Minibinder design against a Coxiella GntR-family regulator

The target was a GntR-family transcriptional regulator from Coxiella.

Target sequence: MMRWDDKKPIYQQLRDKIVEAIIDGSYVEGEMIPSIRKISTEYQINPLTVSKAYQSLLDDNVIEKRRGLGMLVKAGARQRLLTQEKQYFLKKQWPQIKNKLERLGIDLKELLK

Starting binder sequence: SELREIVEEMAEEFGLDDDEIETVVLVAQYVGDRRELRRQARLLFRTFGFDDPDDRERFVEFLFRIARELHQ

Predicted starting complex, target first:
């Protein structure tokens, strides 16, 4: 059973878990991911929530629906997701980390040794 | 039953597989509000890879018919 964080919508957490699975290779480009029904019933998630997560992945060209086959990971999705994750880290997270190191008096050069 | 006939008609018209049919029924069960059901039906239509506006409105009508049978 999946564990959920109270602070984020479940549909966003489900999306994030699928993205992580694609990046780490658990879901391979060109292969199927589970259907909305299977996720909804197996993990006891409201089907509206699963549909919303899957639609966001469709909108972002991470997955595609192929009639007769199912939901498949799109070619190139892993690299695009990696690029987006790097950009987000460098632009949004790293400045906050640097600011916190400064406030705590932690020398960045000492951490990199 | 009338529900089964509606579902079979929908599946034939849109080429839905068993997983898609079950998803439609689950959505129709969960949503009791007509306005919200229309919104969710339109979302599901796109998720299933359909894009024709006339087909979309027929798809929505099928969900209304299914919901009526489920909520009697």
């Amino acid at each position: 059973m999946m564990r959920w964080d109270d602070k984020k919508p479940i549909y966003q957490q489900l999306r994030d878990k699928i993205v992580e699975a694609i990046i780490d290779g658990s879901y391979v480009e060109g292969e199927m991911i589970p259907s909305i029904r299977k996720i909804s019933t197996e993990y006891q998630i409201n089907p509206l929530t699963v549909s919303k997560a899957y639609q966001s992945l469709l909108d972002d060209n991470v997955i595609e629906k192929r009639r007769g086959l199912g939901m498949l990971v799109k070619a190139g999705a892993r690299q695009r997701l990696l690029t987006q994750e790097k950009q987000y880290f460098l632009k949004k997270q790293w400045p906050q980390i640097k600011n916190k190191l400064e406030r705590l008096g932690i020398d960045l050069k000492e951490l990199l040794k | 039953s009338e529900l089964r006939e509606i579902v079979e008609e929908m599946a034939e018209e849109f080429g839905l597989d068993d997983d898609e049919i079950e998803t439609v029924v689950l959505v129709a069960q969960y949503v009791g509000d007509r306005r919200e059901l229309r919104r969710q039906a339109r979302l599901l239509f796109r998720t299933f890879g359909f894009d024709d506006p006339d087909d979309r409105e027929r798809f929505v009508e099928f969900l209304f018919r299914i919901a009526r049978e489920l909520h009697q």

All structures and effects on binding described here were computed with a model, and none was measured.

The first candidate carried Q40→L in the binder's third helix, and was predicted to bind more weakly than the starting design. Neither sequence could be placed reliably on the target, so no contact explained the cost of trading an amide for a hydrophobic side chain. The starting design remained the incumbent.

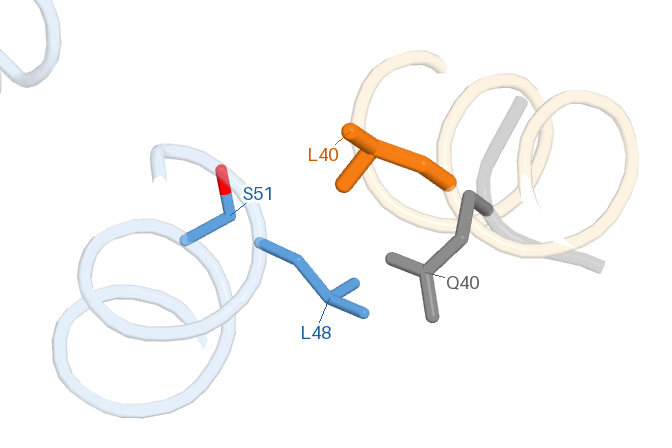
Q40→L near target L48 and S51, with the old side chain in gray, the new one in orange and target residues in blue. These views use one predicted model apiece and draw its polar contacts as dashes; some don't hold up in repeat predictions, and the text doesn't count them.

The computed effect of E22→D, in the second helix, was to leave binding about as it was. The swap shortened the side chain and kept its negative charge. The binder still had no settled position on the target, and the swap was dropped.

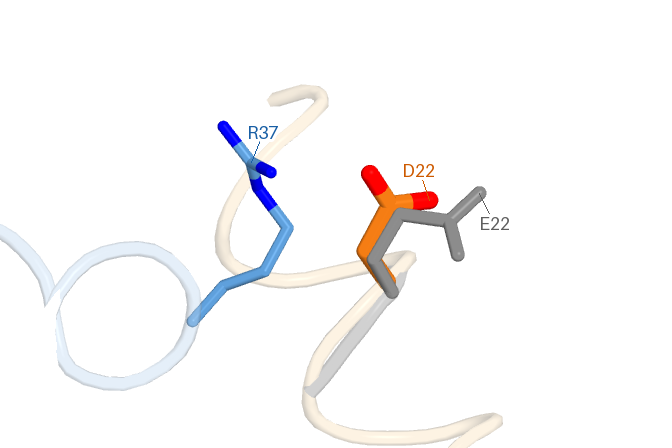
E22→D beside target R37.

The sequence containing L26→M/T47→I, in the second and third helices, bound the target more tightly in the model. A well-defined complex appeared, with binder M26 against target R37 and P47, and binder I47 against target I36, S51 and L58. Isoleucine plausibly suited that largely hydrophobic patch better than threonine with its hydroxyl, and flexible methionine may have adapted to its neighbours better than leucine. Neither swap was tested alone, so the credit belonged to the pair. This candidate became the incumbent.

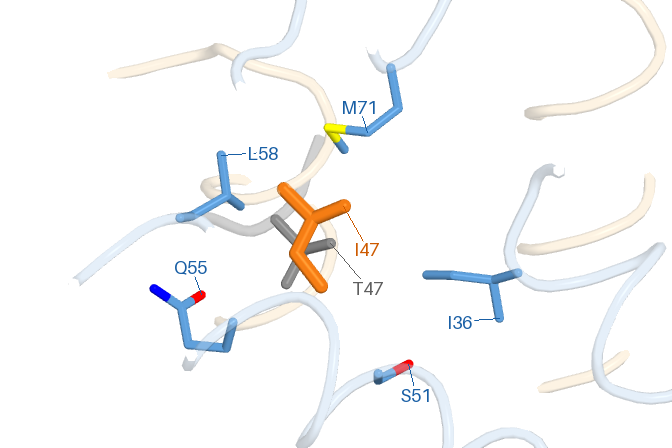
T47→I among target I36, S51, Q55, L58 and M71.

The E22→Y/V31→M variant was expected to bind on par with the incumbent. Binder E22 had rested against target R37, and the tyrosine reached target T41 as well. In the loop after the binder's second helix, M31 met target L48 just as valine had. Binder I47, however, lost touch with target I36, which may have offset any gain from the larger side chains. Neither swap was kept.

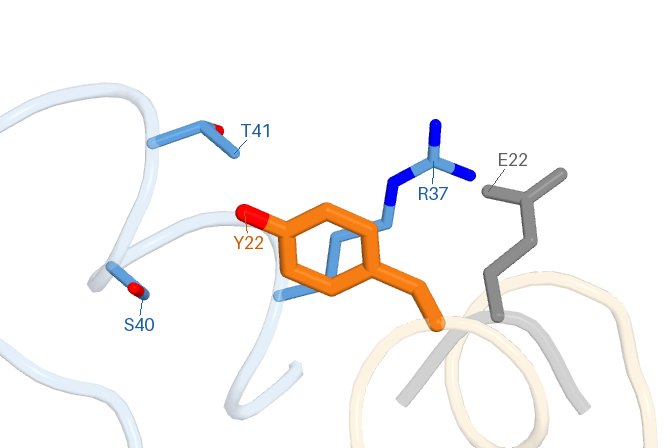
E22→Y with target R37, S40 and T41.

Y30→E, in the second helix, left predicted binding essentially unchanged. The tyrosine had lain against target N46 and P47, while the glutamate hydrogen-bonded to N46 and stayed in contact with P47. Giving up a ring's surface for a polar bond seemed an even trade in this sequence, and the incumbent stood.

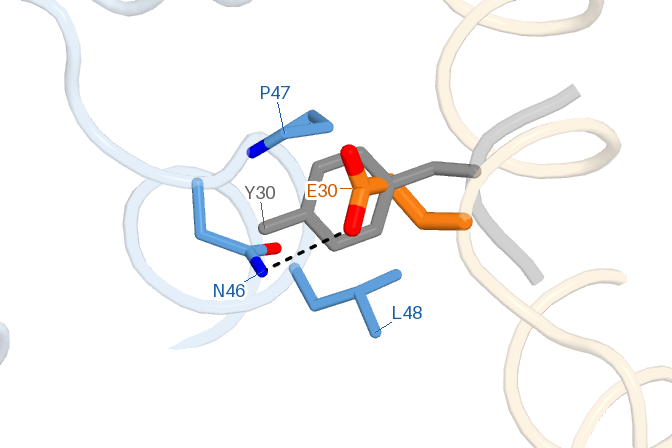
Y30→E beside target N46, P47 and L48.

With L16→K, in the loop between the first two helices, the binder was modelled as holding the target far more loosely. L16 had only grazed target R67, yet with lysine there the complex lost its defined arrangement. A positive charge near that arginine may have been repelled, or the leucine may have been needed to support the binder's own loop. The swap was discarded.

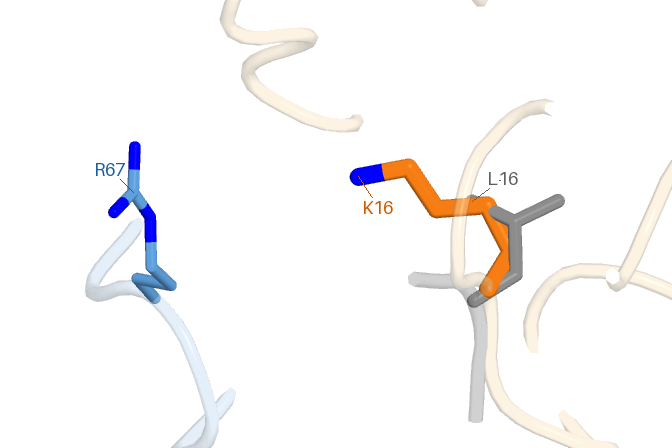
L16→K near target R67.

The candidate with L43→R, in the third helix, was predicted to show much stronger binding than the incumbent. Leucine had sat against target S51 and Q55. Arginine kept both contacts, extended along target K52 and formed a hydrogen bond to Q55, and binder I47 now reached Q55 too. This stretch of the target helix was polar, and probably suited a long side chain that could lie along it and donate a hydrogen bond at its tip, despite the like charge on K52. L43→R joined L26→M/T47→I in the incumbent.

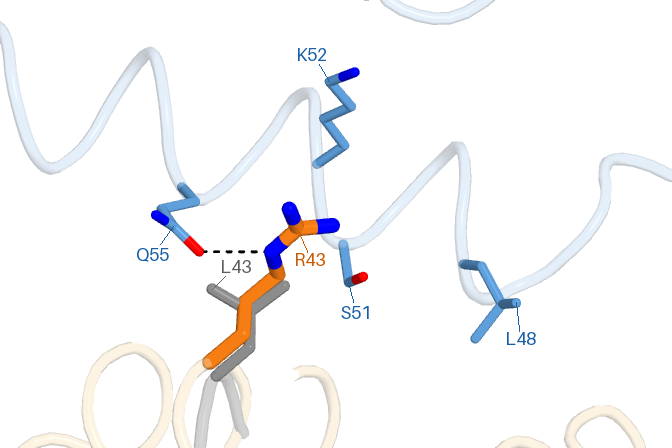
L43→R with target L48, S51, K52 and Q55.

What T23→V did to computed binding was weaken it sharply. The threonine, in the second helix, had touched target I36, and valine touched both I36 and R37, so the contacts alone did not explain the loss. Because the two side chains are nearly the same size, the missing hydroxyl was the likeliest cause. The incumbent kept T23.

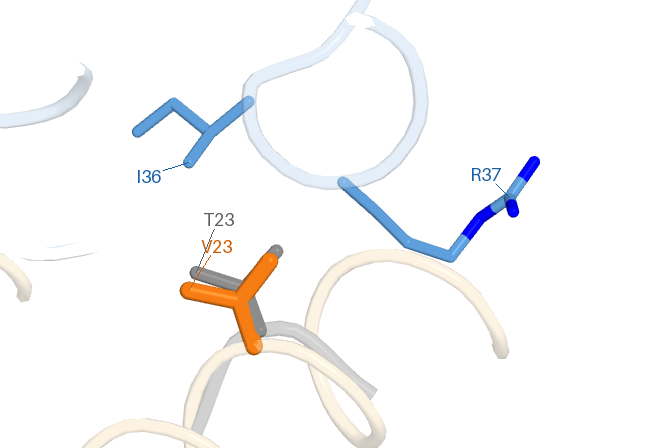
T23→V beside target I36 and R37.

The sequence containing F14→D, in the first helix, bound far more loosely in the prediction. F14 had made only glancing contact with target R67, but the aspartate variant had no dependable placement at all. An acid might have seemed a match for arginine, so the result suggested that the ring had another job, perhaps holding the binder's helices together. The swap was not kept.

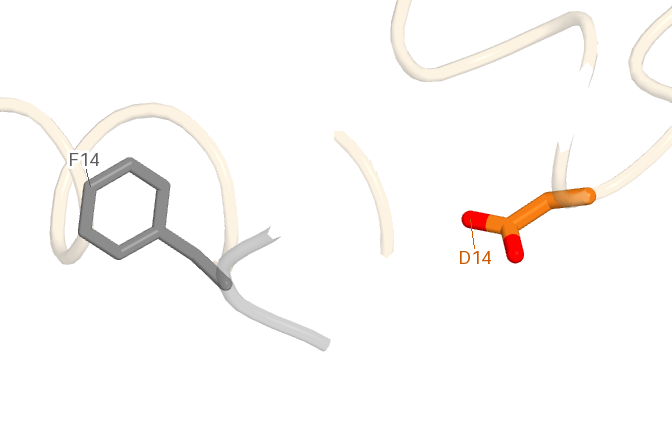
F14→D laid onto the earlier design's pose, with no target residue close enough to be drawn.

The E20→R variant, altered in the second helix, was expected to bind much more weakly than the incumbent. Binder E20 had formed salt bridges with target K65 and R67. Reversing its charge presumably turned that attraction into repulsion, and the model no longer settled on a bound position. E20 stayed.

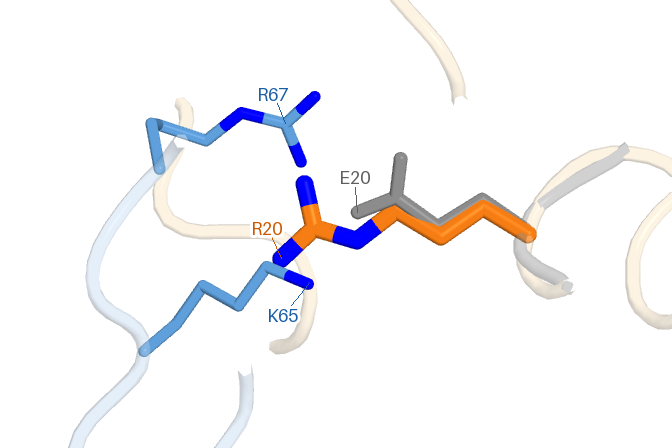
E20→R laid onto the earlier design's pose, with target K65 and R67.

Y30→E was tried again, now on the incumbent carrying R43, and its predicted effect was to strengthen binding. Where tyrosine had leaned on target N46 and P47, glutamate hydrogen-bonded to N46 and fitted against both N46 and L48. L43→R was the only difference from the earlier, neutral attempt, so the arginine may have seated the binder in a way that made better use of the glutamate. The same swap could thus fare differently as the design around it changed. Y30→E was carried forward.

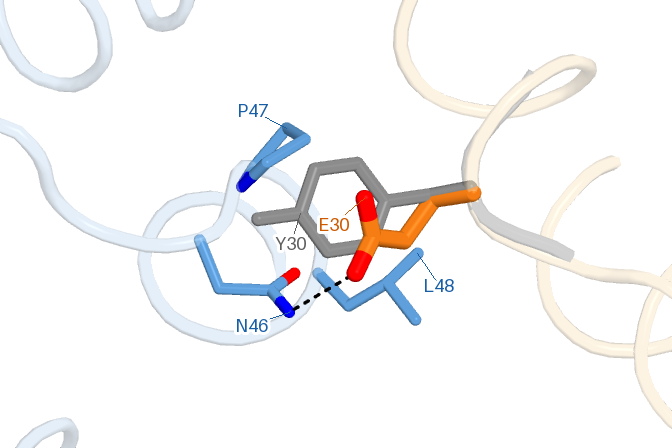
Y30→E in the design carrying R43, with target N46, P47 and L48.

The candidate containing I47→Q held the target much less tightly in the model. Isoleucine had nestled among target I36, S51, Q55 and L58. Glutamine hydrogen-bonded to Q55 and to the side chain and backbone of S51, and touched target L58 and M71, but no longer met I36. Contacts shifted elsewhere too. Binder R43 gained a hydrogen bond to target S51. Binder D19 lost its salt bridge to target R37 and picked up contact with I36 and a hydrogen bond to the R37 backbone, both of which binder T23 lost. The new polar bonds apparently could not make up for the lost hydrophobic fit and the disturbed second helix, and I47 was retained.

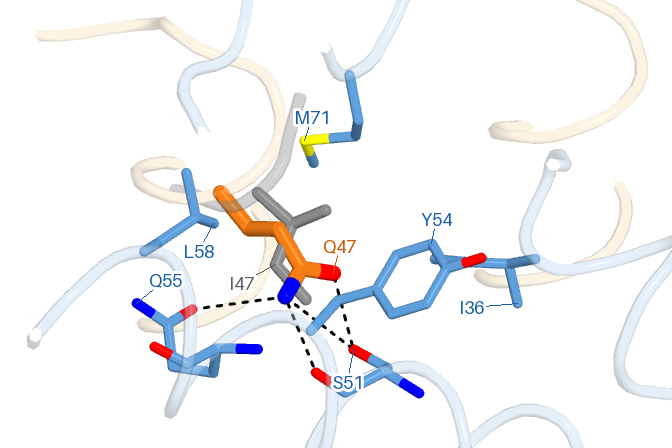
I47→Q among target I36, S51, Y54, Q55, L58 and M71.

The F14→L variant was predicted to show far weaker binding than the incumbent. Leucine, like phenylalanine, only brushed target R67, but binder F50 lost its contact with that arginine. With both aspartate and leucine faring poorly here, being hydrophobic did not seem enough. The large ring may have braced the part of the binder that presented F50. The incumbent was unchanged.

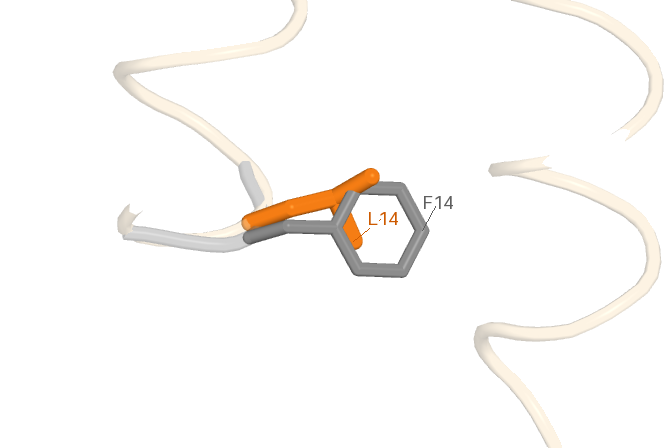
F14→L, with no target residue near enough to be shown.

Together, E30→M/L44→I greatly weakened modelled binding. Methionine lay against target N46 and P47, without the glutamate's hydrogen bond to N46 or its contact with target L48. In the third helix, binder L44 had been at the edge of contact with target I36 and S51, and isoleucine skimmed only S51. Binder T23 also lost its bond to the target R37 backbone, and binder I47 its contact with target Q55. Either the lost polar bond at position 30 or a β-branched side chain within the helix at position 44 could have contributed, and both swaps were dropped.

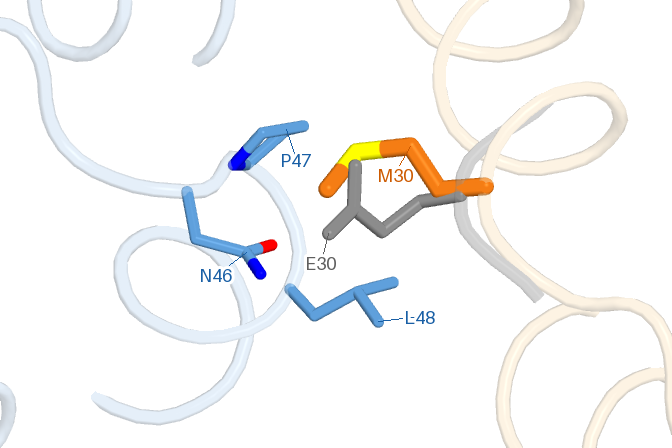
E30→M beside target N46, P47 and L48.

The sequence containing L37→I, in the binder's third helix, was computed to bind about as tightly as the incumbent. Neither side chain made lasting contact with the target, which probably explained the tolerance. Elsewhere, binder M26 gained contact with target R37, while binder D19 no longer rested on target S35 and binder T23 lost its bond to the R37 backbone. The swap was not adopted.

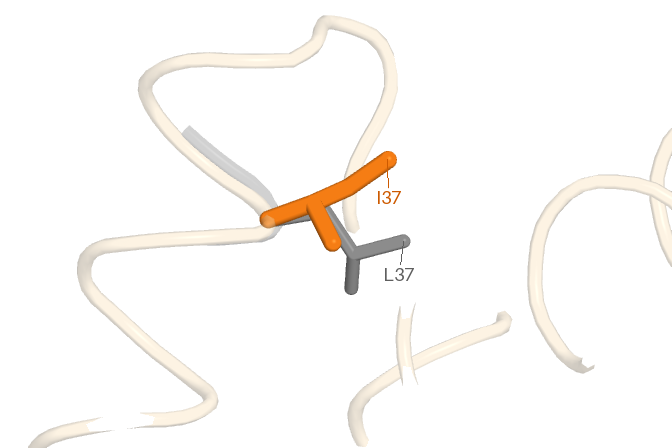
Binder L37→I, with no target residue in drawing range.

The V27→A variant, changed in the second helix, was expected to bind far more weakly than the incumbent. Alanine still touched target L48, as valine had, but offered less surface. Binder T23 lost its contacts with target I36 and the R37 backbone, and binder D19 no longer lay against target S35. Binder E22 gained a salt bridge to R37, while binder R43 came close to the like charge of target K52. Valine's bulk may have set how the whole helix sat on the target, and it was kept.

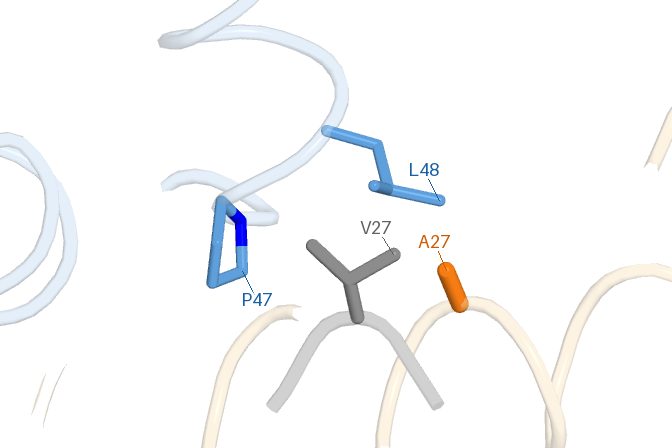
V27→A near target P47 and L48.

The predicted effect of T23→I was a large loss of binding. In this incumbent, threonine touched target I36 and hydrogen-bonded to the backbone of target R37, whereas the isoleucine variant could not be placed with confidence. As with valine, the hydroxyl was gone, and the extra bulk may have added crowding. Both results pointed to a site suited to a small polar side chain, although the hydrogen bond was probably not the whole story, since the L37→I candidate had lost it at no evident cost. The swap was rejected.

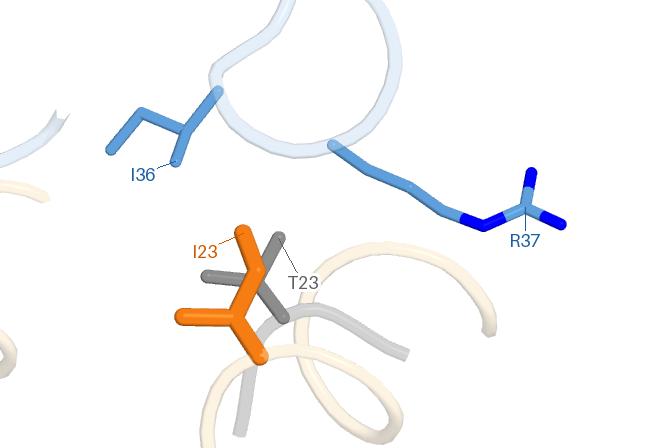
T23→I beside target I36 and R37.

The best design overall carried L26→M/Y30→E/L43→R/T47→I. It was predicted to bind far better than the starting design, with a confidently modelled interface.

Final binder sequence: SELREIVEEMAEEFGLDDDEIETVVMVAQEVGDRRELRRQARRLFRIFGFDDPDDRERFVEFLFRIARELHQ

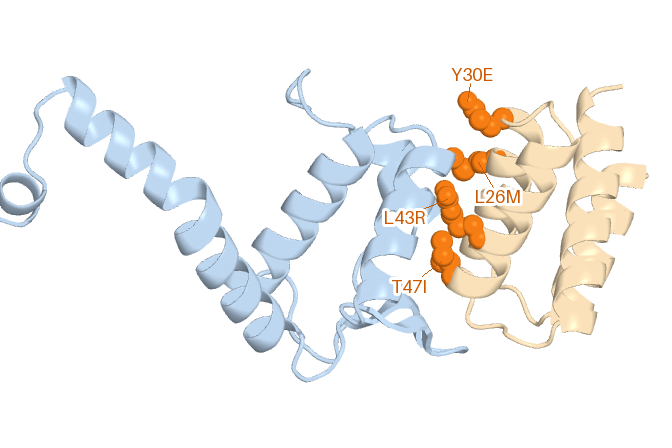
The whole final complex, with the target in pale blue, the binder in pale orange and the side chains that differ from the start as orange spheres.

The predictions favored a binder that met this target with its second and third helices. On the third, they favored hydrophobic I47 against target I36 and L58, and a long hydrogen-bond donor, R43, along target S51, K52 and Q55. On the second, they favored acidic E20 facing target K65 and R67, small hydroxyl-bearing T23 beside target I36 and R37, and the bulk of V27 against target L48. With R43 present, they also favored E30 as a hydrogen-bond partner for target N46. Binder M26 ended up against target T41 and P47, though its contribution was never separated from that of I47. Other contacts went untested by any swap, including salt bridges from binder D19 to target R37 and from binder R46 to target D59, and the hold on target R67 by binder F50 and the backbones of G15 and F48.

The predictions argued against positive charge at binder positions 16 and 20, purely hydrophobic side chains at 23, a smaller one at 27 and a polar amide at 47, even one that added hydrogen bonds. They also favored keeping binder F14 and L16, which hardly met the target but were costly to replace in every candidate that changed them.